# Mutating a minibinder against a PadR family regulator

The binder covered a mostly helical surface of a PadR family transcriptional regulator from Desulfonatronum, where an aromatic patch lay among charged side chains.

Target: MPPGKSSTEVSSDKGSGQGKAERYMKPSLLLALREGRARYGYDLLTTIQEYGFVQGKAPPGMVYRHLRQLEEEGLVTSSWQTEDAGPAKRVYEITADGLDALTGWTEFMEQQAQCLLRFVERYRGLS

Starting 63-residue minibinder: SNEERQLELFLAIMREIRRMIRRLREEGSPEARQLVRRLYAKQAYLMMKYPDFADEYFDELAQ

Modelled complex:
């Protein structure tokens, strides 16, 4: 592998905080839609910050890219909604397939959380 | 390269998971729905372990 393209520089340095945001973006978006508090891309930006995977504001391009990917997989649908004098806004809704995906993805996340908690409990039990 | 081979394997596995999910959805039984959720859990493992490869996979589908 050529030394001019470090694998650590490609994956770890630039994406430490945003790497976690990328990793959990799809579950976060589906959860936000499932909770029913946000349906526009901009509102979704604000809502997903509450879940704790994003350091600061999520880049809007990242959010919209993941929404497009979710729609292509059939996990969300979108439609256009016209406000009064303002521009049309794209409204997103989770589908039945999206609900199944959210369930499966969060089952894995729960397994990870349980492993982490078990590890910490073993450490704390030494005292 | 080794990374290219790993990406190709990742993509093949993800495509197979997607294919299985689509078949099970066509079946539609309660047992098939449970298997669909388990397959999504396996997908989550891969997506979270290899986020750059996962991004490549989903971009390919969006084209």
């Amino acid at each position: 592998m050529p030394p001019g393209k470090s694998s650590t520089e490609v994956s770890s340095d630039k994406g430490s905080g945003q790497g976690k945001a990328e990793r959990y973006m799809k579950p976060s978006l589906l959860l936000a839609l499932r909770e029913g508090r946000a349906r526009y891309g901009y509102d979704l930006l604000t809502t997903i910050q509450e879940y704790g995977f994003v350091q600061g504001k999520a880049p809007p391009g990242m959010v919209y890219r993941h929404l497009r990917q979710l729609e292509e997989e059939g996990l969300v649908t979108s439609s256009w909604q016209t406000e009064d004098a303002g521009p049309a806004k794209r409204v997103y809704e989770i589908t039945a397939d999206g609900l199944d995906a959210l369930t499966g993805w969060t089952e894995f996340m729960e397994q990870q959380a349980q492993c982490l908690l078990r590890f910490v409990e073993r450490y704390r039990g030494l005292s | 390269s080794n990374e290219e081979r790993q990406l190709e394997l990742f993509l093949a596995i993800m495509r197979e998971i997607r294919r299985m999910i689509r078949r099970l959805r066509e079946e539609g039984s309660p047992e098939a729905r449970q298997l669909v959720r388990r397959l999504y859990a396996k997908q989550a493992y891969l997506m979270m372990k290899y986020p750059d490869f996962a991004d490549e996979y989903f971009d390919e589908l969006a084209q």

None of these binders was made or assayed, so every structure and binding effect is a prediction.

Binder helix 2 laid Tyr40, Ala44, Met47 and Met48 along the target's patch around Trp105 and Phe108. Arginines from helices 1 and 2 paired with the target's Glu73, Asp97 and Asp100, while helix 3 rested Phe58 against its Lys26, Gln69 and Glu73.

Each step mutated the template, the best binder so far. Mutations were carried forward only when the variant became the new template.

## Step 1: alanine in place of Asp59, tyrosine in place of Leu61, glutamine in place of Ala62

These helix 3 mutations were predicted to weaken binding greatly. Ala59 could not keep the hydrogen bond to the target's Gln69, and the two larger side chains only grazed the surface. Binder Asp55 also lost its salt bridge to target Arg65.

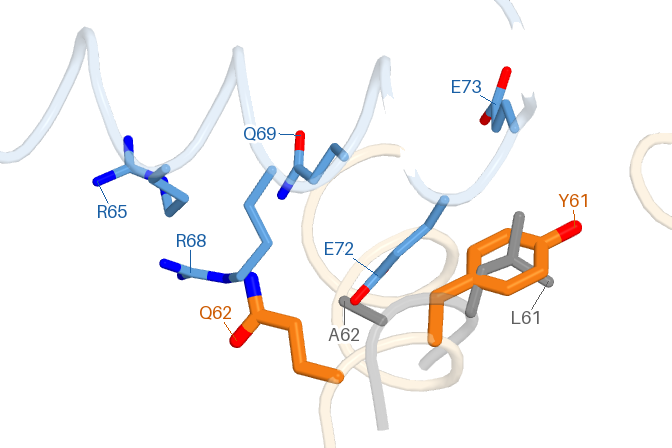
Glutamine in place of Ala62 and tyrosine in place of Leu61 near target Gln69, Glu72 and Glu73, with old side chains gray, new ones orange and target residues blue. Each close-up shows one of several predicted models, with close polar atoms joined by dashes; the text goes by what most predictions agree on, which may be fewer bonds.

## Step 2: aspartate in place of Met47, histidine in place of Leu61

Computed binding went down sharply. Asp47 traded packing on the target's Trp105 for a salt bridge to its Lys26, and binder Tyr40 and Gln43 let go of that tryptophan too. The ion pair was probably poor compensation for uncovering the ring. His61 made little contact.

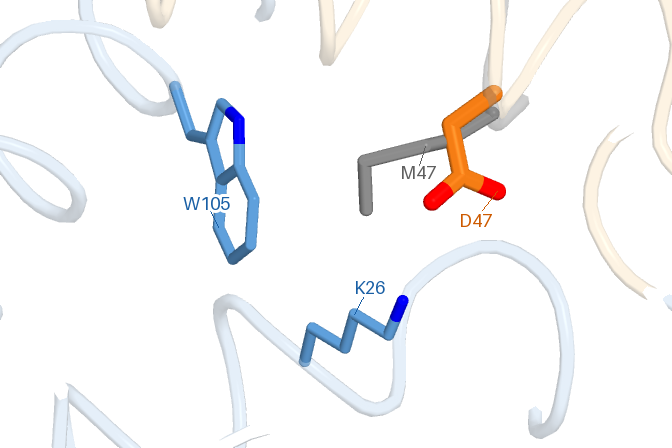
Aspartate in place of Met47, with target Lys26 and Trp105.

## Step 3: histidine in place of Arg25, asparagine in place of Phe58

The modelled interaction got much weaker. In helix 1, His25 offered a hydrogen bond to target Asp97 where arginine had formed salt bridges to Asp97 and Asp100. The small, polar Asn58 hydrogen-bonded to target Lys26 but left Glu73, and the binder shifted.

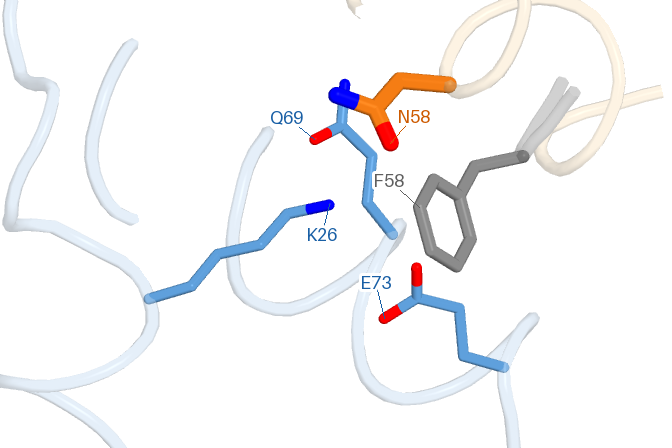
Asparagine in place of Phe58, with target Lys26, Gln69 and Glu73.

## Step 4: leucine in place of Asp52, valine in place of Phe58, isoleucine in place of Leu61

This set was predicted to impair binding severely, and no reliable pose emerged. Of the original residues, only Phe58 had packed firmly on the target, making its lost ring a plausible but unproven cause.

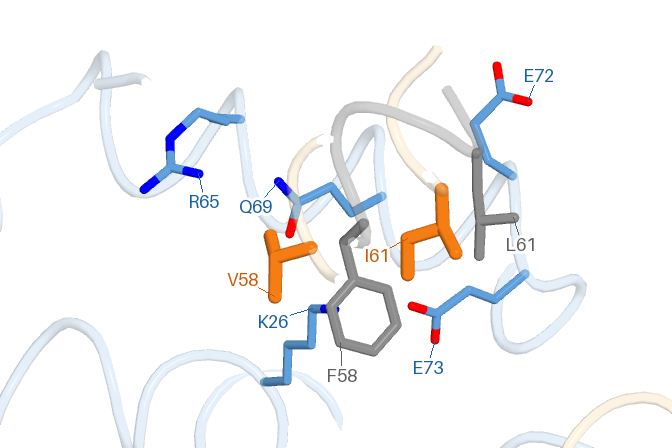
Valine in place of Phe58 and isoleucine in place of Leu61, near target Lys26, Gln69 and Glu73.

## Step 5: serine in place of Pro51, glutamine in place of Asp59

Computed binding went down. Ser51 gave up a faint contact with target Arg23, and Gln59, although polar, did not preserve the hydrogen bond to target Gln69. Further away, binder Met47 came off target Trp105.

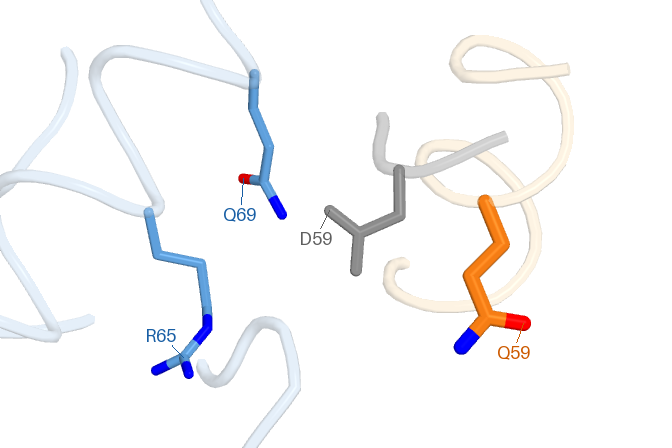
Glutamine in place of Asp59, with target Arg65 and Gln69.

## Step 6: glutamate in place of Tyr45, arginine in place of Leu61

The pair was predicted to strengthen binding and entered the template. Leucine had merely brushed the target's acidic Glu72 and Glu73, whereas the long, positive Arg61 packed on Glu73 and formed a salt bridge with it. Glu45 still lay against target Phe108, and binder Asp59 gained a salt bridge to target Arg65. Better charge matching was a likely reason, though neither mutation was tried alone.

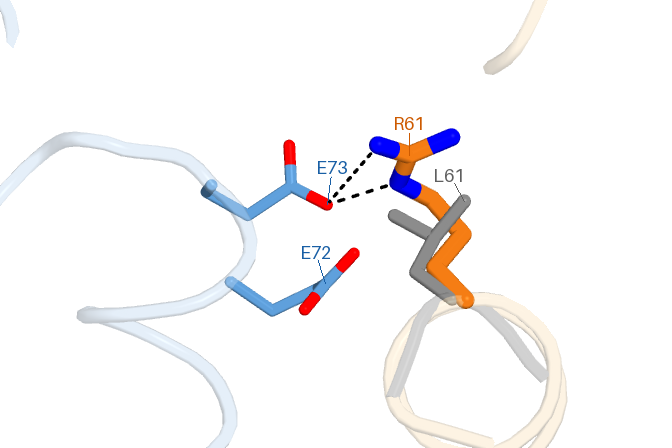
Arginine in place of Leu61, with target Glu72 and Glu73.

## Step 7: proline in place of Arg25, histidine in place of Arg37, leucine in place of Ala44

The modelled interaction got far weaker. Both arginines had paired with target Asp100, and proline tends to disrupt helices. The binder adopted a different pose, with His37 and Leu44 on another surface, around the target's Leu45.

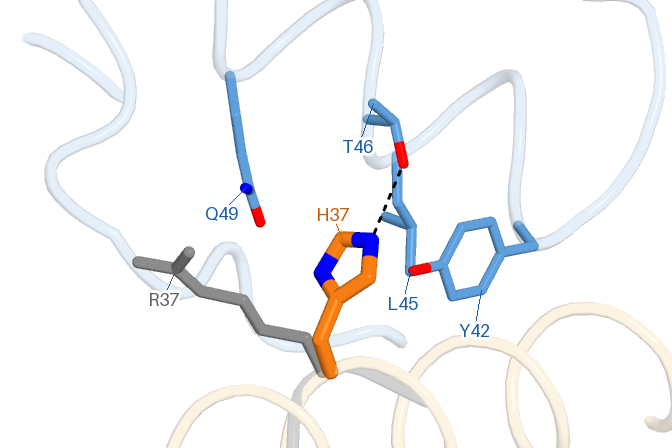
Histidine in place of Arg37, with target Tyr42, Leu45, Thr46 and Gln49, and the old binder laid onto the new pose.

## Step 8: valine in place of Arg18, isoleucine in place of Phe58, alanine in place of Arg61

Computed binding went down steeply. Removing these arginines erased both salt bridges to target Glu73. The binder shifted, and Ile58 settled on target Glu22, away from the residues the ring had covered.

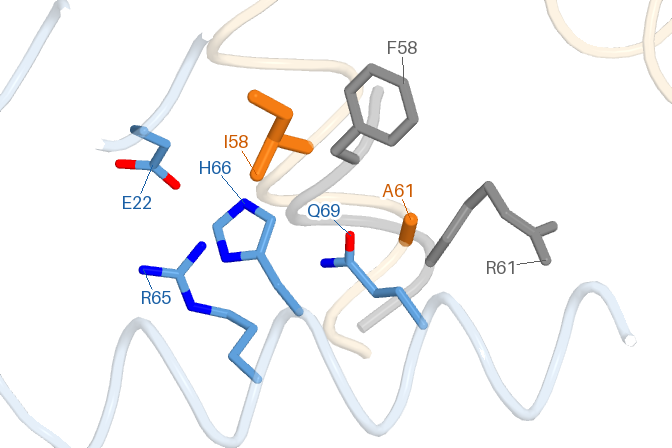
Isoleucine in place of Phe58 and alanine in place of Arg61, near target Glu22 and Gln69, with the old binder laid onto the new pose.

## Step 9: valine in place of Arg37, arginine in place of Ala44, leucine in place of Asp59

These mutations were predicted to weaken binding drastically, leaving the pose uncertain. Nonpolar side chains could not reproduce the salt bridges to target Asp100 and Arg65, and arginine may have been too bulky for alanine's seat on the aromatic patch.

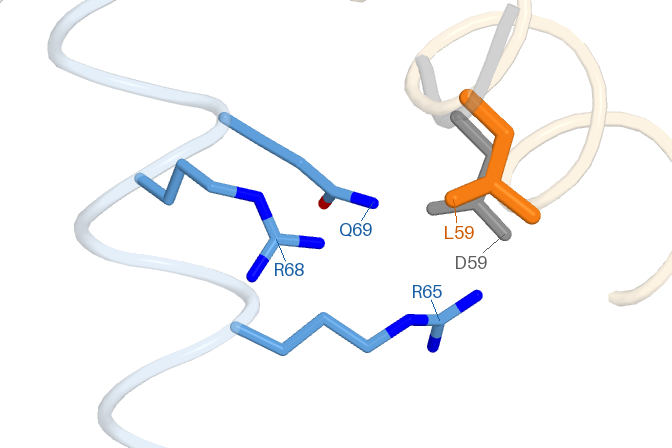
Leucine in place of Asp59, with target Arg65, Arg68 and Gln69, and the variant laid onto the template's pose.

## Step 10: tyrosine in place of Arg33, leucine in place of Ala44, serine in place of Met47

The modelled interaction got weaker. Leu44 reached the target's Met109, but binder Met48 lost that same contact. Elsewhere on helix 2, neutral Tyr33 gave up the salt bridge to target Asp100, and the short Ser47 no longer covered target Trp105.

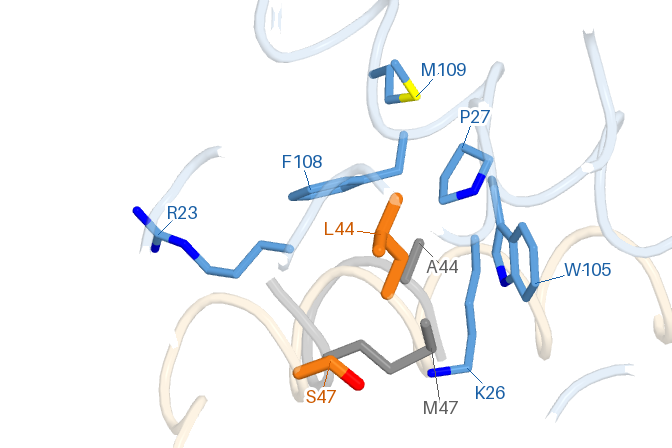
Leucine in place of Ala44 and serine in place of Met47, near target Trp105, Phe108 and Met109.

## Step 11: glutamine in place of Ala44, tyrosine in place of Phe58

Together these were predicted to impair binding. Gln44 kept alanine's partners, yet its binder neighbors Met47 and Met48 lost target Trp105 and Met109 respectively, suggesting crowding. Tyr58 no longer packed on target Glu73.

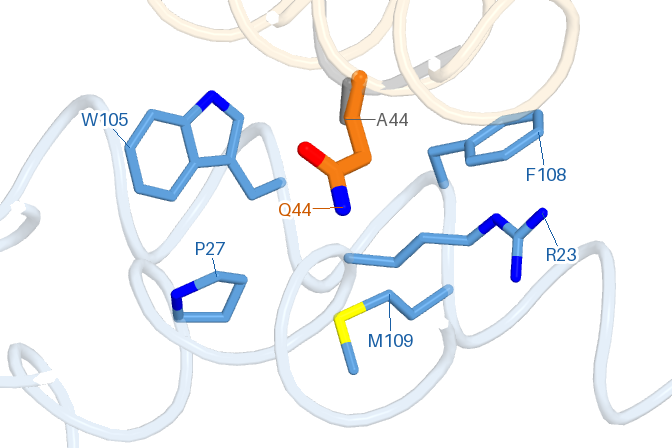
Glutamine in place of Ala44, near target Trp105, Phe108 and Met109.

## Step 12: isoleucine in place of Val36, lysine in place of Arg38, phenylalanine in place of Met48

Computed binding went up, and this variant became the template. Phe48 kept methionine's backbone hydrogen bond to target Arg23 and its packing on Arg23, Tyr24, Phe108 and Met109. A rigid ring may have filled this largely nonpolar site better, though the unchanged partners did not establish that. Ile36 and Lys38 made little or no contact, while binder Ala62 came to rest on target Gln69.

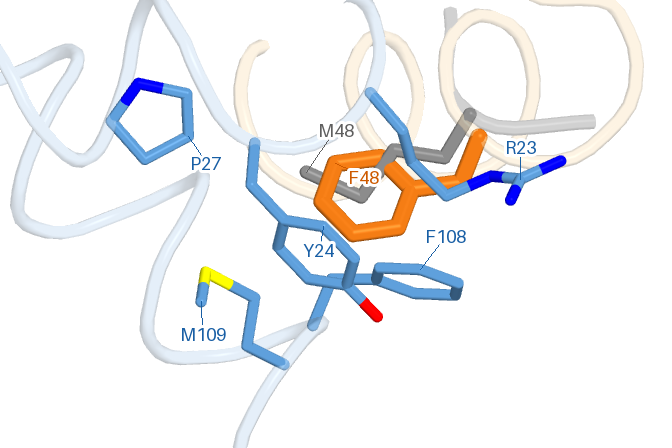
Phenylalanine in place of Met48, near target Arg23, Tyr24, Phe108 and Met109.

## Step 13: histidine in place of Arg25, glutamate in place of Phe48, tyrosine in place of Arg61

The modelled interaction got much weaker. Glu48 found a salt bridge to target Arg23 and a hydrogen bond to Tyr24, but of the ring's packing partners it kept only Phe108. Replacing the arginines also removed salt bridges to target Asp97 and Glu73.

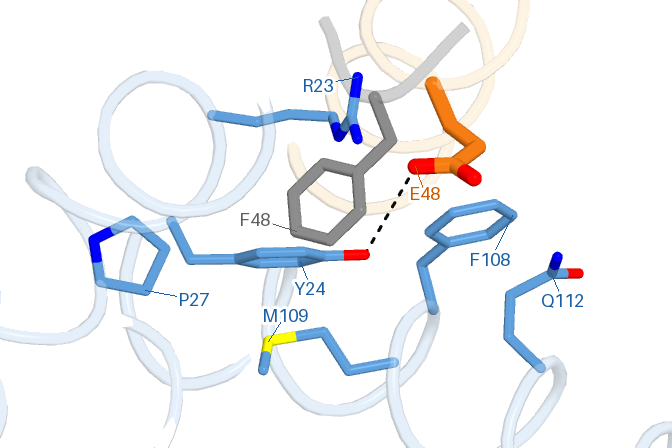
Glutamate in place of Phe48, near target Arg23, Tyr24 and Phe108.

## Step 14: tryptophan in place of Tyr57, tyrosine in place of Phe58, leucine in place of Arg61

This trio was predicted to weaken binding. Tyr58 added a hydrogen bond to target Glu73, but that glutamate lost its salt bridges to binder positions 18 and 61 as the pose shifted. Trp57 found no lasting partner.

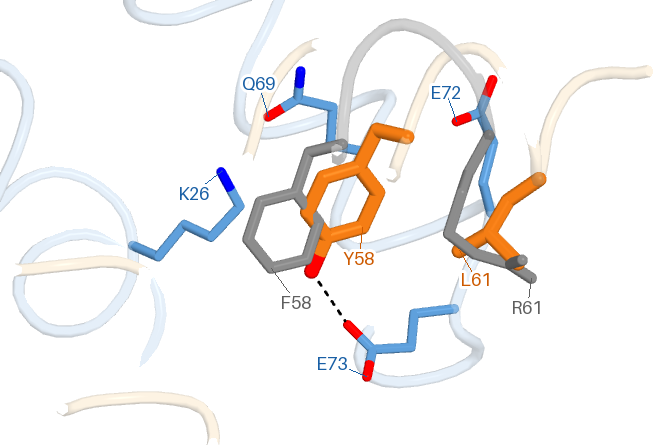
Tyrosine in place of Phe58 and leucine in place of Arg61, near target Lys26, Gln69 and Glu73.

## Step 15: asparagine in place of Lys49, tyrosine in place of Phe58

Computed binding went down. Position 49 stayed clear of the target and Tyr58 kept the ring's partners, but binder Asp59 and Ala62 both lost target Gln69. The added hydroxyl may have unsettled helix 3, although an indirect effect of Asn49 remained possible.

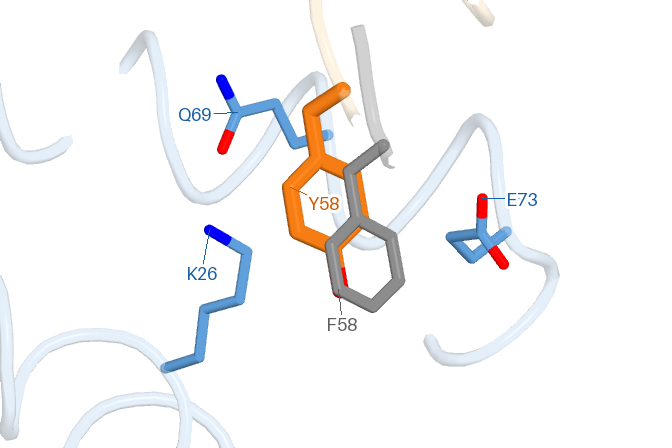
Tyrosine in place of Phe58, with target Lys26, Gln69 and Glu73.

## Step 16: isoleucine in place of Arg25, phenylalanine in place of Tyr40, lysine in place of Arg61

A large loss of binding strength was predicted, along with a shifted pose. Phe40 retained tyrosine's contacts, but Ile25 touched target Asp97 without a salt bridge. Lys61 hardly reached target Glu73, suggesting that positive charge alone was not enough.

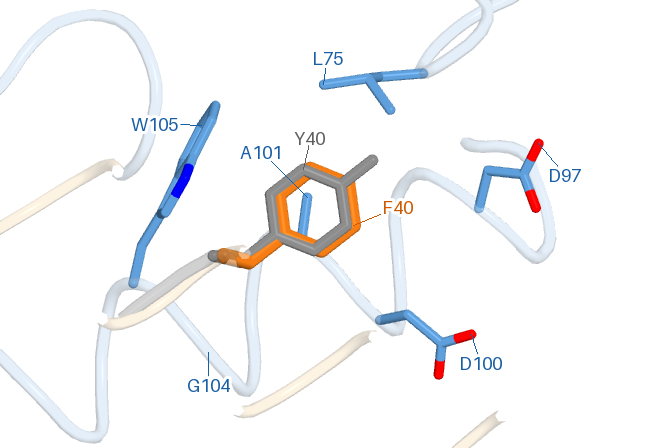
Phenylalanine in place of Tyr40, near target Asp100, Ala101, Gly104 and Trp105.

## Step 17: phenylalanine in place of Tyr40, proline in place of Asp59

The modelled interaction got far weaker. The binder slid, and Phe40 moved off target Gly104 toward Leu75. Pro59 exchanged the hydrogen bond to target Gln69 for packing on Glu72 and Glu73, and may have distorted helix 3.

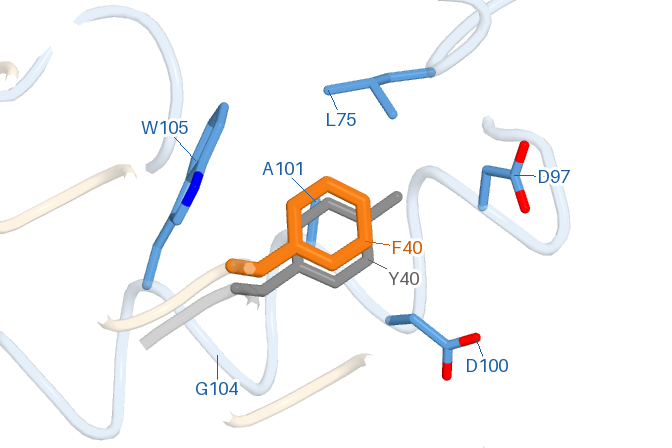
Phenylalanine in place of Tyr40, near target Leu75, Gly104 and Trp105.

## Step 18: serine in place of Arg25, histidine in place of Gln43, proline in place of Glu45

These mutations were predicted to impair binding greatly. Ser25 scarcely reached target Asp97, and His43 dropped the hydrogen bond to target Trp105. Pro45 still touched target Phe108 but probably strained helix 2, and the pose shifted.

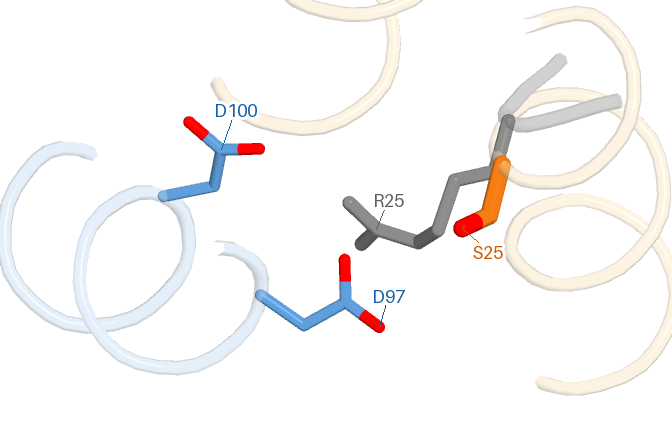
Serine in place of Arg25, with target Asp97 and Asp100.

## Step 19: tryptophan in place of Tyr40, tryptophan in place of Asp55, tyrosine in place of Phe58

Computed binding went down sharply. Trp40 extended to target Leu75, while Trp55 removed a like-charge clash with target Glu22 but also the salt bridge to Arg65. Tyr58 left target Glu73. Perhaps because of the added bulk, the binder shifted and its Phe48 lost target Tyr24 and Met109.

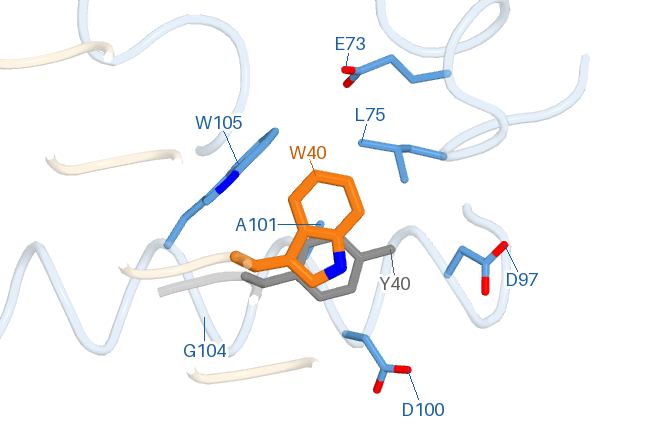
Tryptophan in place of Tyr40, near target Leu75, Asp100 and Trp105.

## The final design and what this target wants

The best design came from step 12, combining Ile36, Lys38 and Phe48 with the earlier Glu45 and Arg61. It was predicted to bind far more strongly than the starting binder, through a confidently modelled interface.

Final sequence: SNEERQLELFLAIMREIRRMIRRLREEGSPEARQLIRKLYAKQAELMFKYPDFADEYFDERAQ

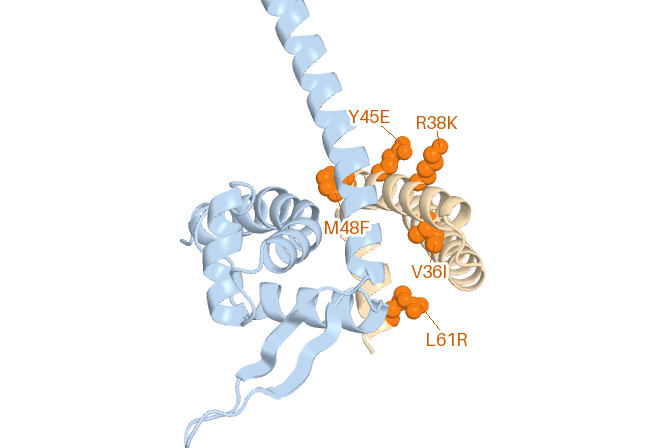
The final complex, with the target pale blue, the binder pale orange and side chains that differ from the start as orange spheres.

Because mutations always came in groups, the preferences at single positions were inferences. On the target's aromatic patch, the predictions favored a close, mostly nonpolar fit from binder helix 2: tyrosine at 40, a small alanine at 44, methionine at 47 and phenylalanine at 48, with Gln43 hydrogen-bonding to target Trp105.

Around the patch, they favored arginines at binder positions 18 and 61 for target Glu73, at 25 for Asp97, and at 33 and 37 for Asp100. Helix 3 fared best with phenylalanine at 58 and aspartates at 55 and 59, facing the target's Arg65 and Gln69.

The predictions argued against replacing those arginines, enlarging position 44, putting acidic side chains at 47 or 48, exchanging Tyr40 or Phe58 even for similar rings, and introducing proline into the helices.